The target is a darcynin family protein from Streptomycetaceae.

Target sequence: MTYTILLTCDFAPSWLAFSRAERKRYRAEHVLPVFARHAGRITARFYDSESFHAEFSDLIRLETERLEHYFLLIEELRDCPLLVEGHVELRESFIAVENGYRVIPEAVLGTPTDTAARRSTDKELI

Starting nanobody, numbered sequentially along the chain: QVQLVESGGGSVQAGGSLRLSCAASGQTFNIEAFGWFRQAPGKEREGVAALYPEYGIPYYADSVKGRFTVSLDNAKNTVYLQMNSLKPEDTALYYCAAMLDDDDEGTINEFFAYWGQGTQVTVSA

Predicted starting complex, target first:
């Protein structure tokens, strides 16, 4: 079962005031190692908004087979200087699972499920 | 589009050495990082090493630190993984991966979006 997580980010004026070279150095030193550590378990796509942040992504799409990998990634990101120093803030996360219509059987609502080989996903608008 | 081709895999006894190569071809001018990953049978794929060419900043997994060295030949767009003091636990299918940073046209960037087909490394006791 694949979980899709959409993260939105806000960039502070301090980040936008950095030169392009300074931003790339920050990414290489503090962000890329975090994603590289998890890359076999999480895929990440970065989307930039042409109207707001042409040089840096403000939407991140993550995919993983296990949500624990996402939670570990997020904890590491929150400890990195980019977030600790307030250059970027993580705003909202939206989590979806493929075939979401199968996630809410009667067992999920009122009966324990011993094992789930597959789960349904609620649709979420992006 | 970037294509990655790994080579240098094979069989070796424990304590031995191998050097893996990963040649990148196609639209390689925007490669921001190379990574080495591995997957043993029945296990999840894991990151082994990564390198950011512009900054020369290597990353190593704890399990290989001190034994493996990642390096790059920019002229050939080829990344290497030197594996020393190999252990049976290093047996896996090894993948090369690349991350592009494409500032043109608002193209979507992915961490390690391009992957090779893998090269097998087998370490016998």
């Amino acid at each position: 079962m694949t979980y899709t997580i959409l993260l939105t980010c806000d960039f502070a004026p301090s980040w936008l005031a950095f030169s392009r070279a300074e931003r790339k150095r920050y990414r290489a030193e503090h962000v890329l190692p975090v994603f590289a550590r998890h890359a076999g378990r999480i895929t990440a796509r970065f989307y930039d908004s042409e109207s707001f942040h042409a040089e840096f992504s403000d939407l991140i799409r993550l995919e993983t087979e296990r949500l624990e990998h996402y939670f570990l990634l997020i904890e590491e990101l929150r400890d990195c200087p980019l977030l600790v120093e307030g250059h970027v803030e993580l705003r909202e996360s939206f989590i979806a699972v493929e075939n979401g219509y199968r996630v809410i059987p009667e067992a999920v609502l009122g009966t324990p499920t011993d094992t789930a080989a597959r789960r349904s996903t609620d649709k979420e608008l992006i | 589009q970037v294509q990655l081709v790994e080579s240098g895999g094979g069989s070796v006894q424990a304590g031995g050495s191998l050097r893996l190569s990963c040649a990148a071809s196609g639209q390689t001018f925007n490669i921001e990082a190379f990574g080495w990953f591995r997957q043993a049978p029945g296990k999840e794929r894991e990151g082994v090493a990564a390198l950011y060419p512009e900054y020369g900043i290597p990353y190593y997994a704890d399990s290989v630190k001190g034994r493996f060295t990642v390096s790059l030949d920019n002229a050939k767009n080829t990344v290497y993984l030197q594996m020393n003091s190999l252990k049976p636990e290093d047996t896996a299918l090894y993948y090369c991966a690349a991350m592009l940073d494409d500032d043109d046209e608002g193209t979507i960037n992915e961490f390690f979006a391009y992957w090779g087909q893998g090269t097998q490394v087998t370490v016998s006791a």

Every structure and every effect described here comes from a computational prediction, and none has been measured.

The first variant changes the binder's F to M at position 111, in CDR3, and computed binding goes down. F111 lies against the target's V31, L32, F35 and F46, and its backbone hydrogen-bonds to that of A44. With methionine, the complex has no reliable placement. A flexible chain may fill this hydrophobic patch less well than a flat ring.

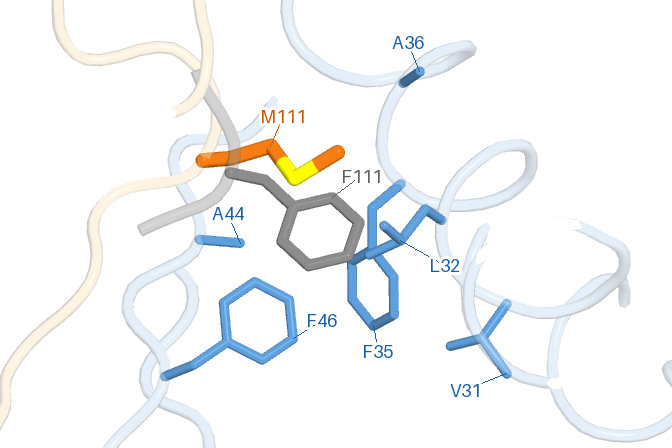
F to M at position 111 near target V31, L32, F35 and F46, with the old side chain gray, the new one orange and target residues blue. These views use one predicted model apiece and draw its polar contacts as dashes; only those that persist from model to model count as bonds in the text.

Changing I to F at position 108, also in CDR3, is expected to hurt. The isoleucine rests against the target's Y47, whereas the variant cannot be docked with confidence. The larger ring may be hard to accommodate beside the binder's N109, which pairs with the backbone of target F46.

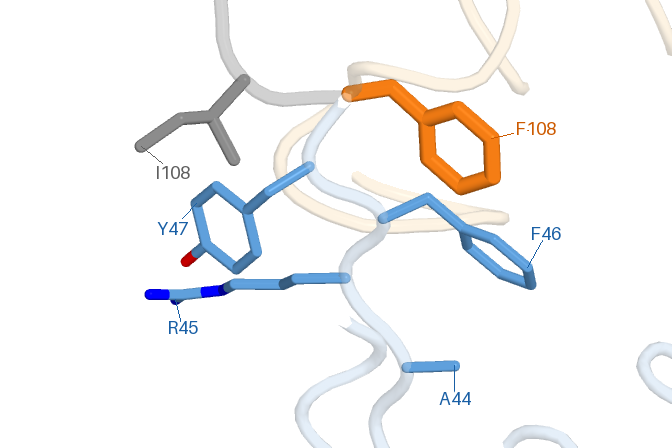
I to F at position 108, beside target R45, F46 and Y47.

With F to N at position 111, computed binding falls. A small polar amide replaces the ring that covers the target's V31, L32, F35 and F46, and no dependable pose emerges. Since methionine also falls short, the site seems to favor an aromatic ring.

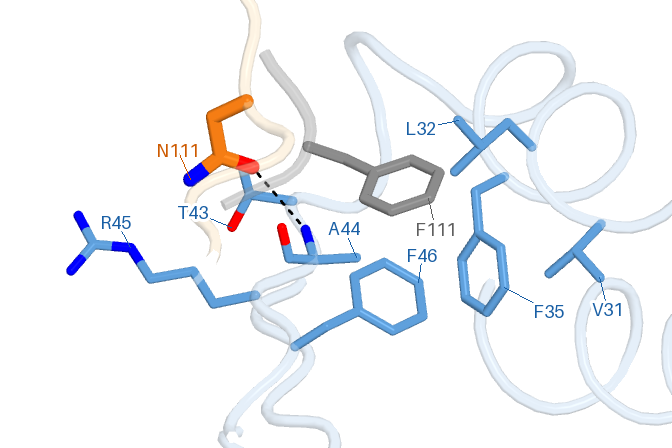
F to N at position 111, with target V31, L32, F35 and F46.

Next comes T to R at position 107 in CDR3, and computed binding goes up. Neither residue holds a steady contact with the target, but the binder's E105 gains a salt bridge to target R23. Arginine might influence how this acidic loop sits, though its own contacts do not explain the gain. This variant becomes the baseline.

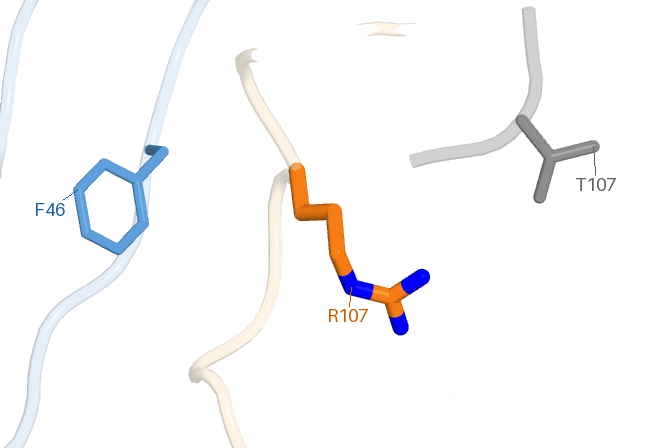
T to R at position 107 near target F46, with the old binder laid onto the new pose.

Changing R to S at position 107 is expected to hurt. The arginine has no stable partner on the target, yet with serine the binder's placement becomes uncertain. Both small hydroxyl residues trail arginine, which suggests that length or positive charge matters here. R107 stays.

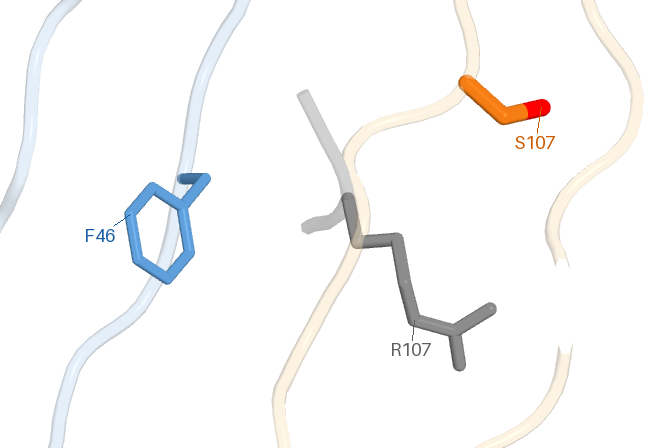
R to S at position 107 near target F46, with the variant laid onto the earlier design's pose.

In CDR2, Y to V at position 59 lowers computed binding. The tyrosine spans P33, A36 and R37 on the target's helical face, while valine reaches only P33. The bridge from binder E105 to target R23 also disappears. The shorter side chain probably leaves too much of this surface uncovered.

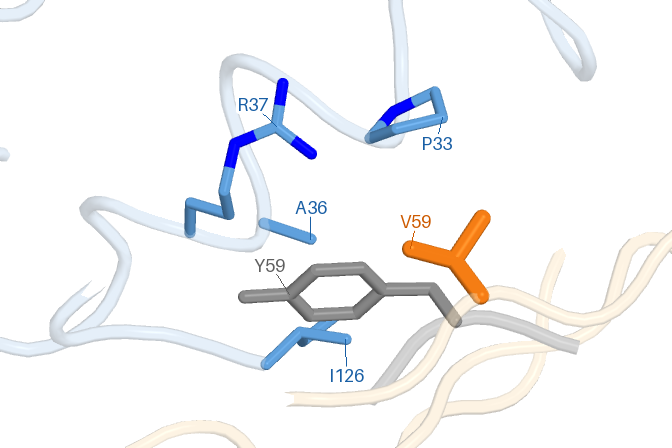
Y to V at position 59, facing target P33, A36 and R37.

When the change is I to S at position 108, computed binding goes down. In the baseline, isoleucine only grazes the target's F46, and serine instead sits against Y47. The binder's D104 gains a salt bridge to R20 and its F111 reaches A36, but its D101, E105 and F112 lose hold of R20, R23 and L32, respectively. With both a larger and a smaller replacement faring worse, isoleucine may help set the loop's shape.

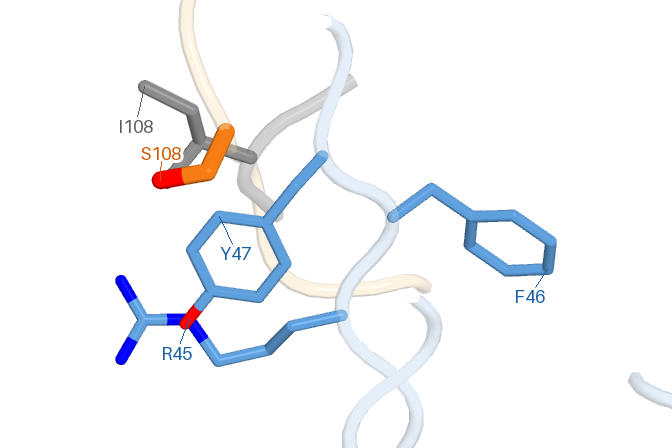
I to S at position 108, alongside target R45, F46 and Y47.

The change from D to E at position 103, in CDR3, leaves computed binding about level. Either acid merely brushes the target's R20, so the extra length adds little. Binder E105 loses its bridge to R23 at no evident cost, which cautions against crediting that bridge for the earlier gain. The baseline keeps D103.

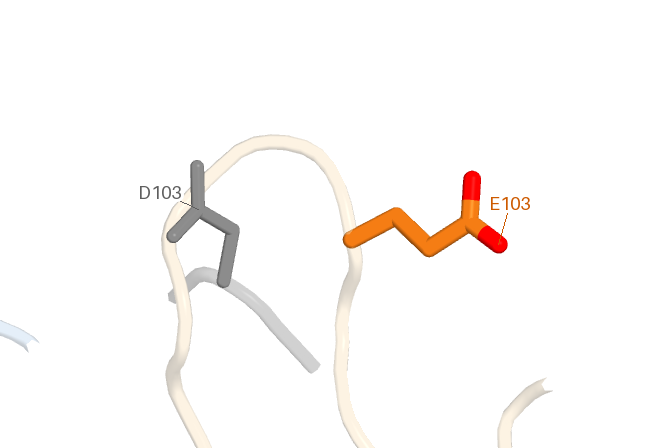
D to E at position 103, with the old binder laid onto the new pose and no target residue close enough to draw.

Nearby, D to L at position 101 is expected to hurt. The aspartate forms salt bridges with the target's R20 and K24, whereas leucine only skims K24. Elsewhere, binder E44 gains a bridge to R41 and Y55 meets A21, but the E105 bridge is lost and binder D102 ends up near the like-charged target D48. Removing an acid from this basic patch is the likely main cost.

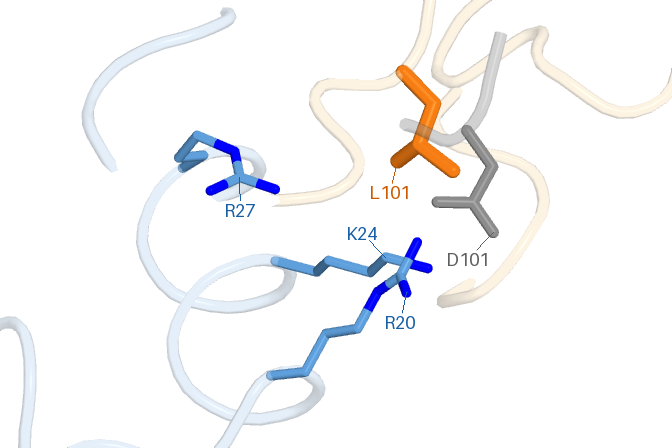
D to L at position 101, near target R20, K24 and R27.

With Y to Q at position 59, computed binding drops sharply. The tyrosine's contacts with target P33, A36 and R37 give way to a complex with no trustworthy pose. Glutamine has more reach than valine, but neither offers a broad ring, which is probably what this surface favors.

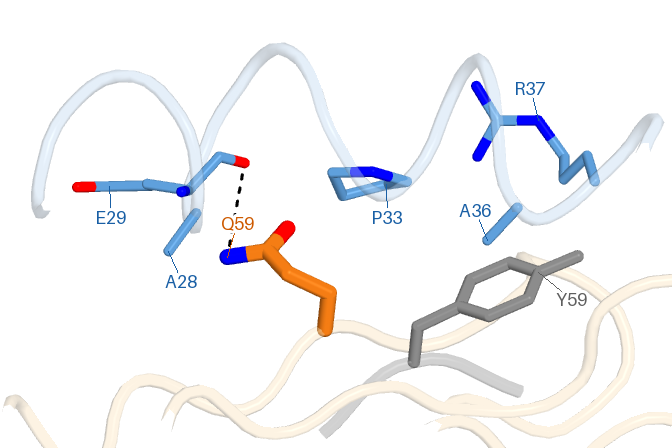
Y to Q at position 59, with target P33, A36 and R37.

In CDR1, A to K at position 33 is expected to hurt badly. The alanine sits just within reach of the target's L32, and with lysine the prediction settles on no clear arrangement. A long, charged side chain is probably difficult to bury beside that leucine.

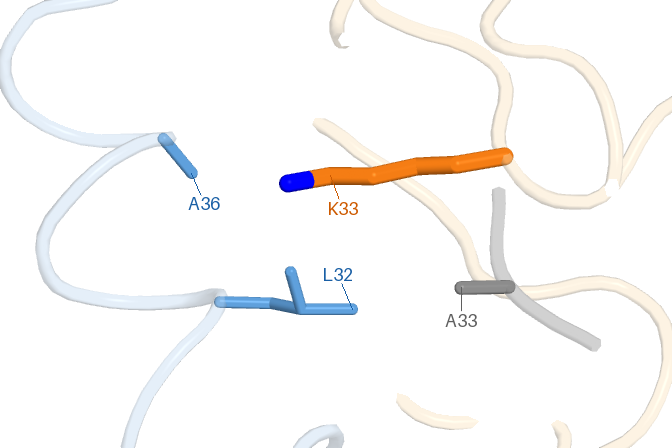
A to K at position 33, next to target L32 and A36.

Changing D to E at position 101 makes little difference to computed binding. Glutamate keeps the salt bridge to the target's K24 and gives up the one to R20. Set beside the leucine variant, this suggests that negative charge matters more than exact length. D101 remains in the baseline.

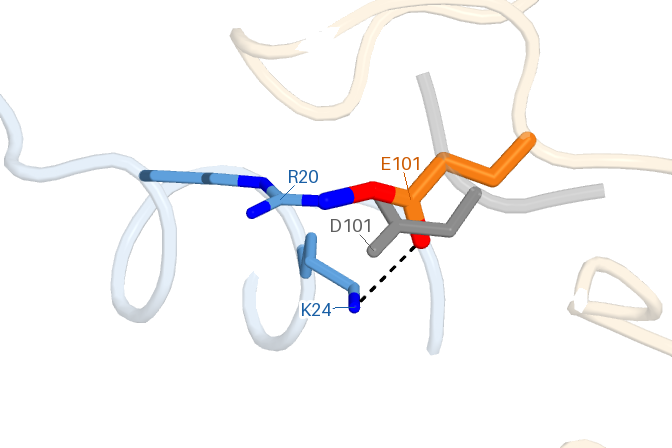
D to E at position 101, beside target R20 and K24.

For A to F at position 33, computed binding goes down. The ring makes fuller contact with the target's L32 than alanine does. However, binder Y55 loses its hydrogen bond to the A21 backbone and its contact with K24, and binder D101 loses its bridge to R20. Taken with lysine, this suggests that bulk here displaces the neighboring loops.

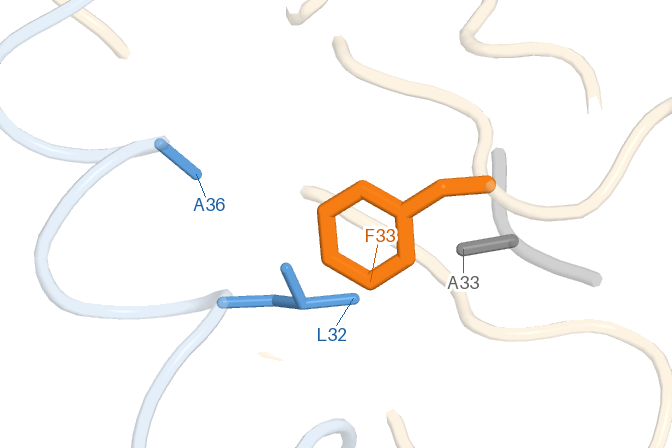
A to F at position 33, facing target L32 and A36.

The CDR2 change from I to N at position 57 is expected neither to help nor to hurt. Isoleucine leans on the target's E29, while asparagine finds no lasting partner. The bridges from binder D101 to R20 and from E105 to R23 also lapse, so these contacts appear individually dispensable. The baseline retains I57.

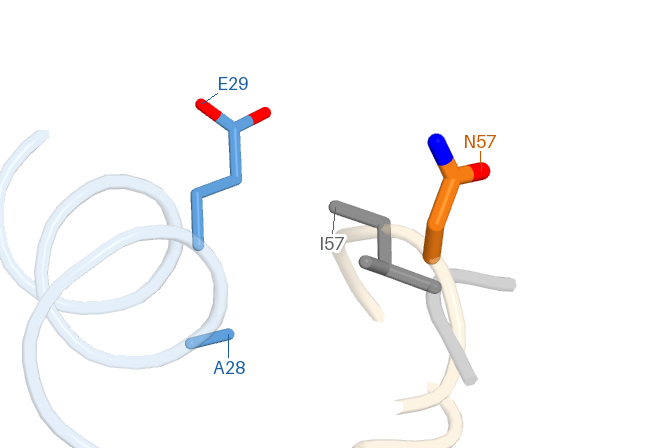
I to N at position 57, near target A28 and E29.

Back in CDR3, F to Y at position 112 sends computed binding steeply down. The phenylalanine lies against the target's L32 and A36, and the tyrosine variant has no convincing pose. The only addition is a hydroxyl, which may lack room or a hydrogen-bond partner on this nonpolar surface.

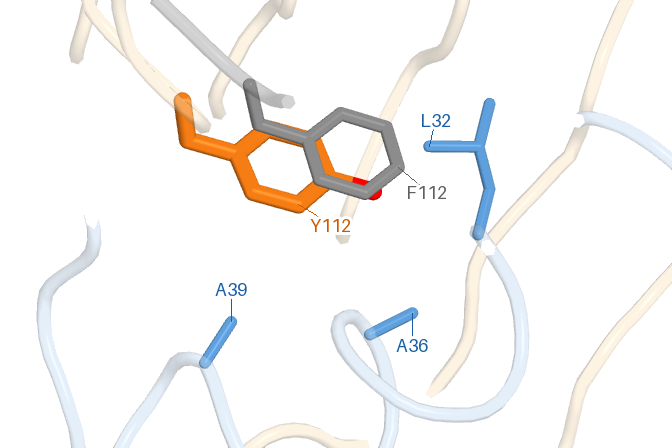
F to Y at position 112, with target L32, A36 and A39.

One variant combines D to E at position 102 with F to Y at position 111, and computed binding goes up. Neither acid at 102 makes a steady target contact. At 111, the baseline's phenylalanine engages only the target's F35, while tyrosine covers L32, F35 and F46. The binder's F37 and W115 also gain contacts with A36 and A39, respectively. Keeping a ring fits the earlier results at 111, but neither change is tested alone, so the credit cannot be assigned. Both enter the baseline.

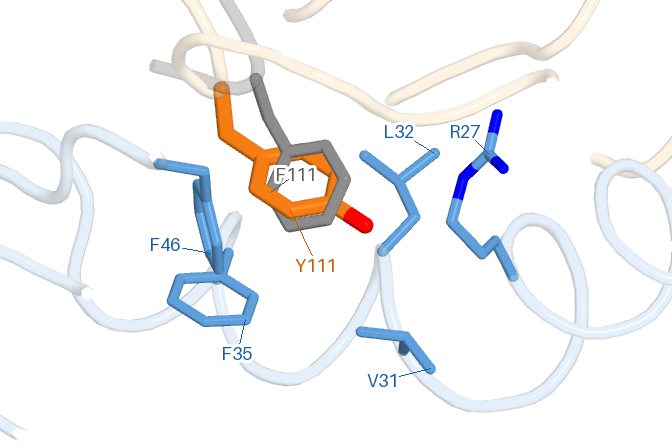
F to Y at position 111, among target R27, V31, L32, F35 and F46.

Changing Y to F at position 55, in CDR2, is expected to help. Tyrosine hydrogen-bonds to the backbone of target A21 and lies along K24 and R25. Phenylalanine gives up that bond, keeps K24 and R25, and adds A28. Without the hydroxyl, the ring may settle better against the alanine and the nonpolar stems of the basic residues. F55 is carried forward.

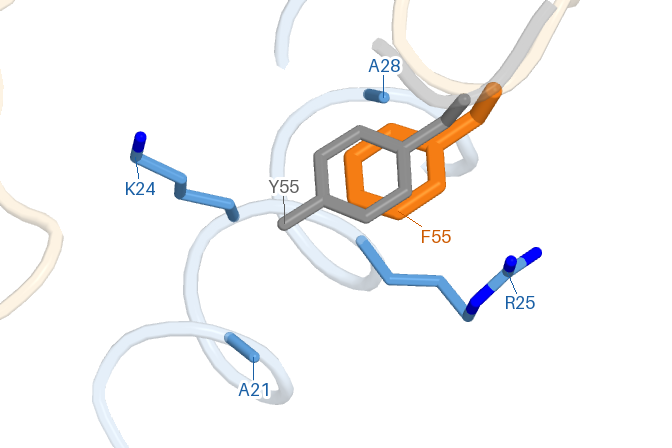
Y to F at position 55, along target A21, K24, R25 and A28.

With Y to H at position 52, also in CDR2, computed binding rises. Histidine preserves the tyrosine's contacts with target A28 and L32 and adds K24. The binder's F37 and E44 now meet G40 and R41, and its D101 bridges to R27. In exchange, binder E32 loses its bridge to K24, and D104 and G106 lose backbone hydrogen bonds to R20 and R27. The smaller ring may let the binder seat differently, though so many shifts leave the cause uncertain. H52 joins the baseline.

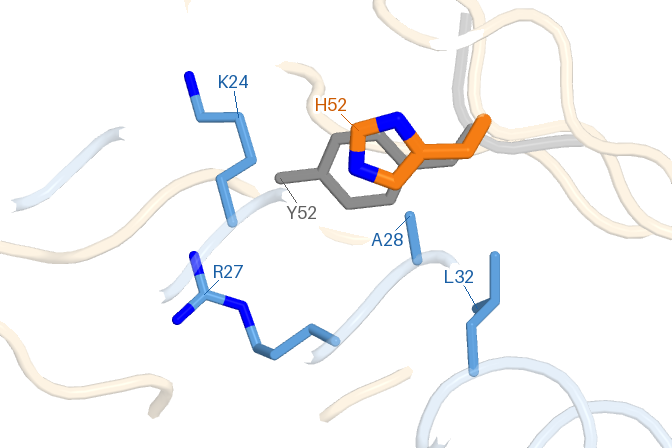
Y to H at position 52, with target K24, R27, A28 and L32.

That baseline is the best design overall. It carries H52, F55, E102, Y111 and R107, its interface is predicted with confidence, and its computed binding is far above that of the start.

Final sequence: QVQLVESGGGSVQAGGSLRLSCAASGQTFNIEAFGWFRQAPGKEREGVAALHPEFGIPYYADSVKGRFTVSLDNAKNTVYLQMNSLKPEDTALYYCAAMLDEDDEGRINEYFAYWGQGTQVTVSA

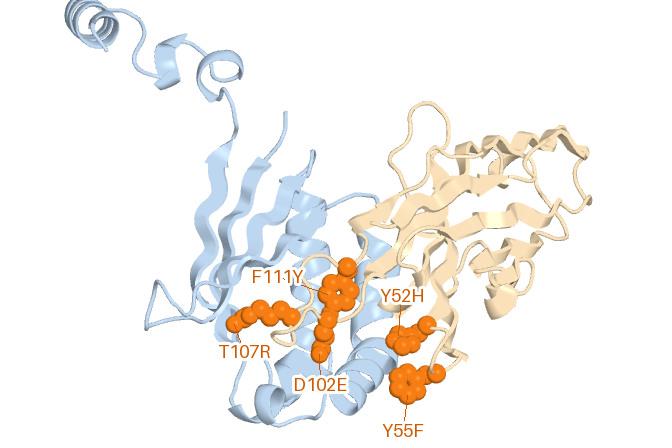
The whole final complex, with the target pale blue, the binder pale orange and the side chains that differ from the start as orange spheres.

The predictions favor a binder that lays aromatic rings along the target's helical face. Binder position 111 suits tyrosine or phenylalanine near target V31, F35 and F46, while 112 suits phenylalanine against L32, F35, A36 and A39. In CDR2, the favored residues are tyrosine at 59 over P33, A36 and R37, phenylalanine at 55 along K24 and R25, and histidine at 52 beside K24, A28 and L32.

They also favor complementary charges around those rings. Binder position 101 takes either acid, and in the final model D101 and E102 face the basic patch formed by target R20, R23, K24 and R27. Binder R107, which shows no steady contact when introduced, ends up forming salt bridges with target D48, E50 and D58. Binder N109 and E110 stay against target F46 and R45, although neither is varied. Positions 57 and 103 tolerate the replacements tried.

The changes expected to hurt are removing the ring at binder position 59 or 111, adding a hydroxyl at 112, putting a bulky residue in place of A33, swapping I108 for a much larger or smaller residue, and giving up the charge at 101 or 107.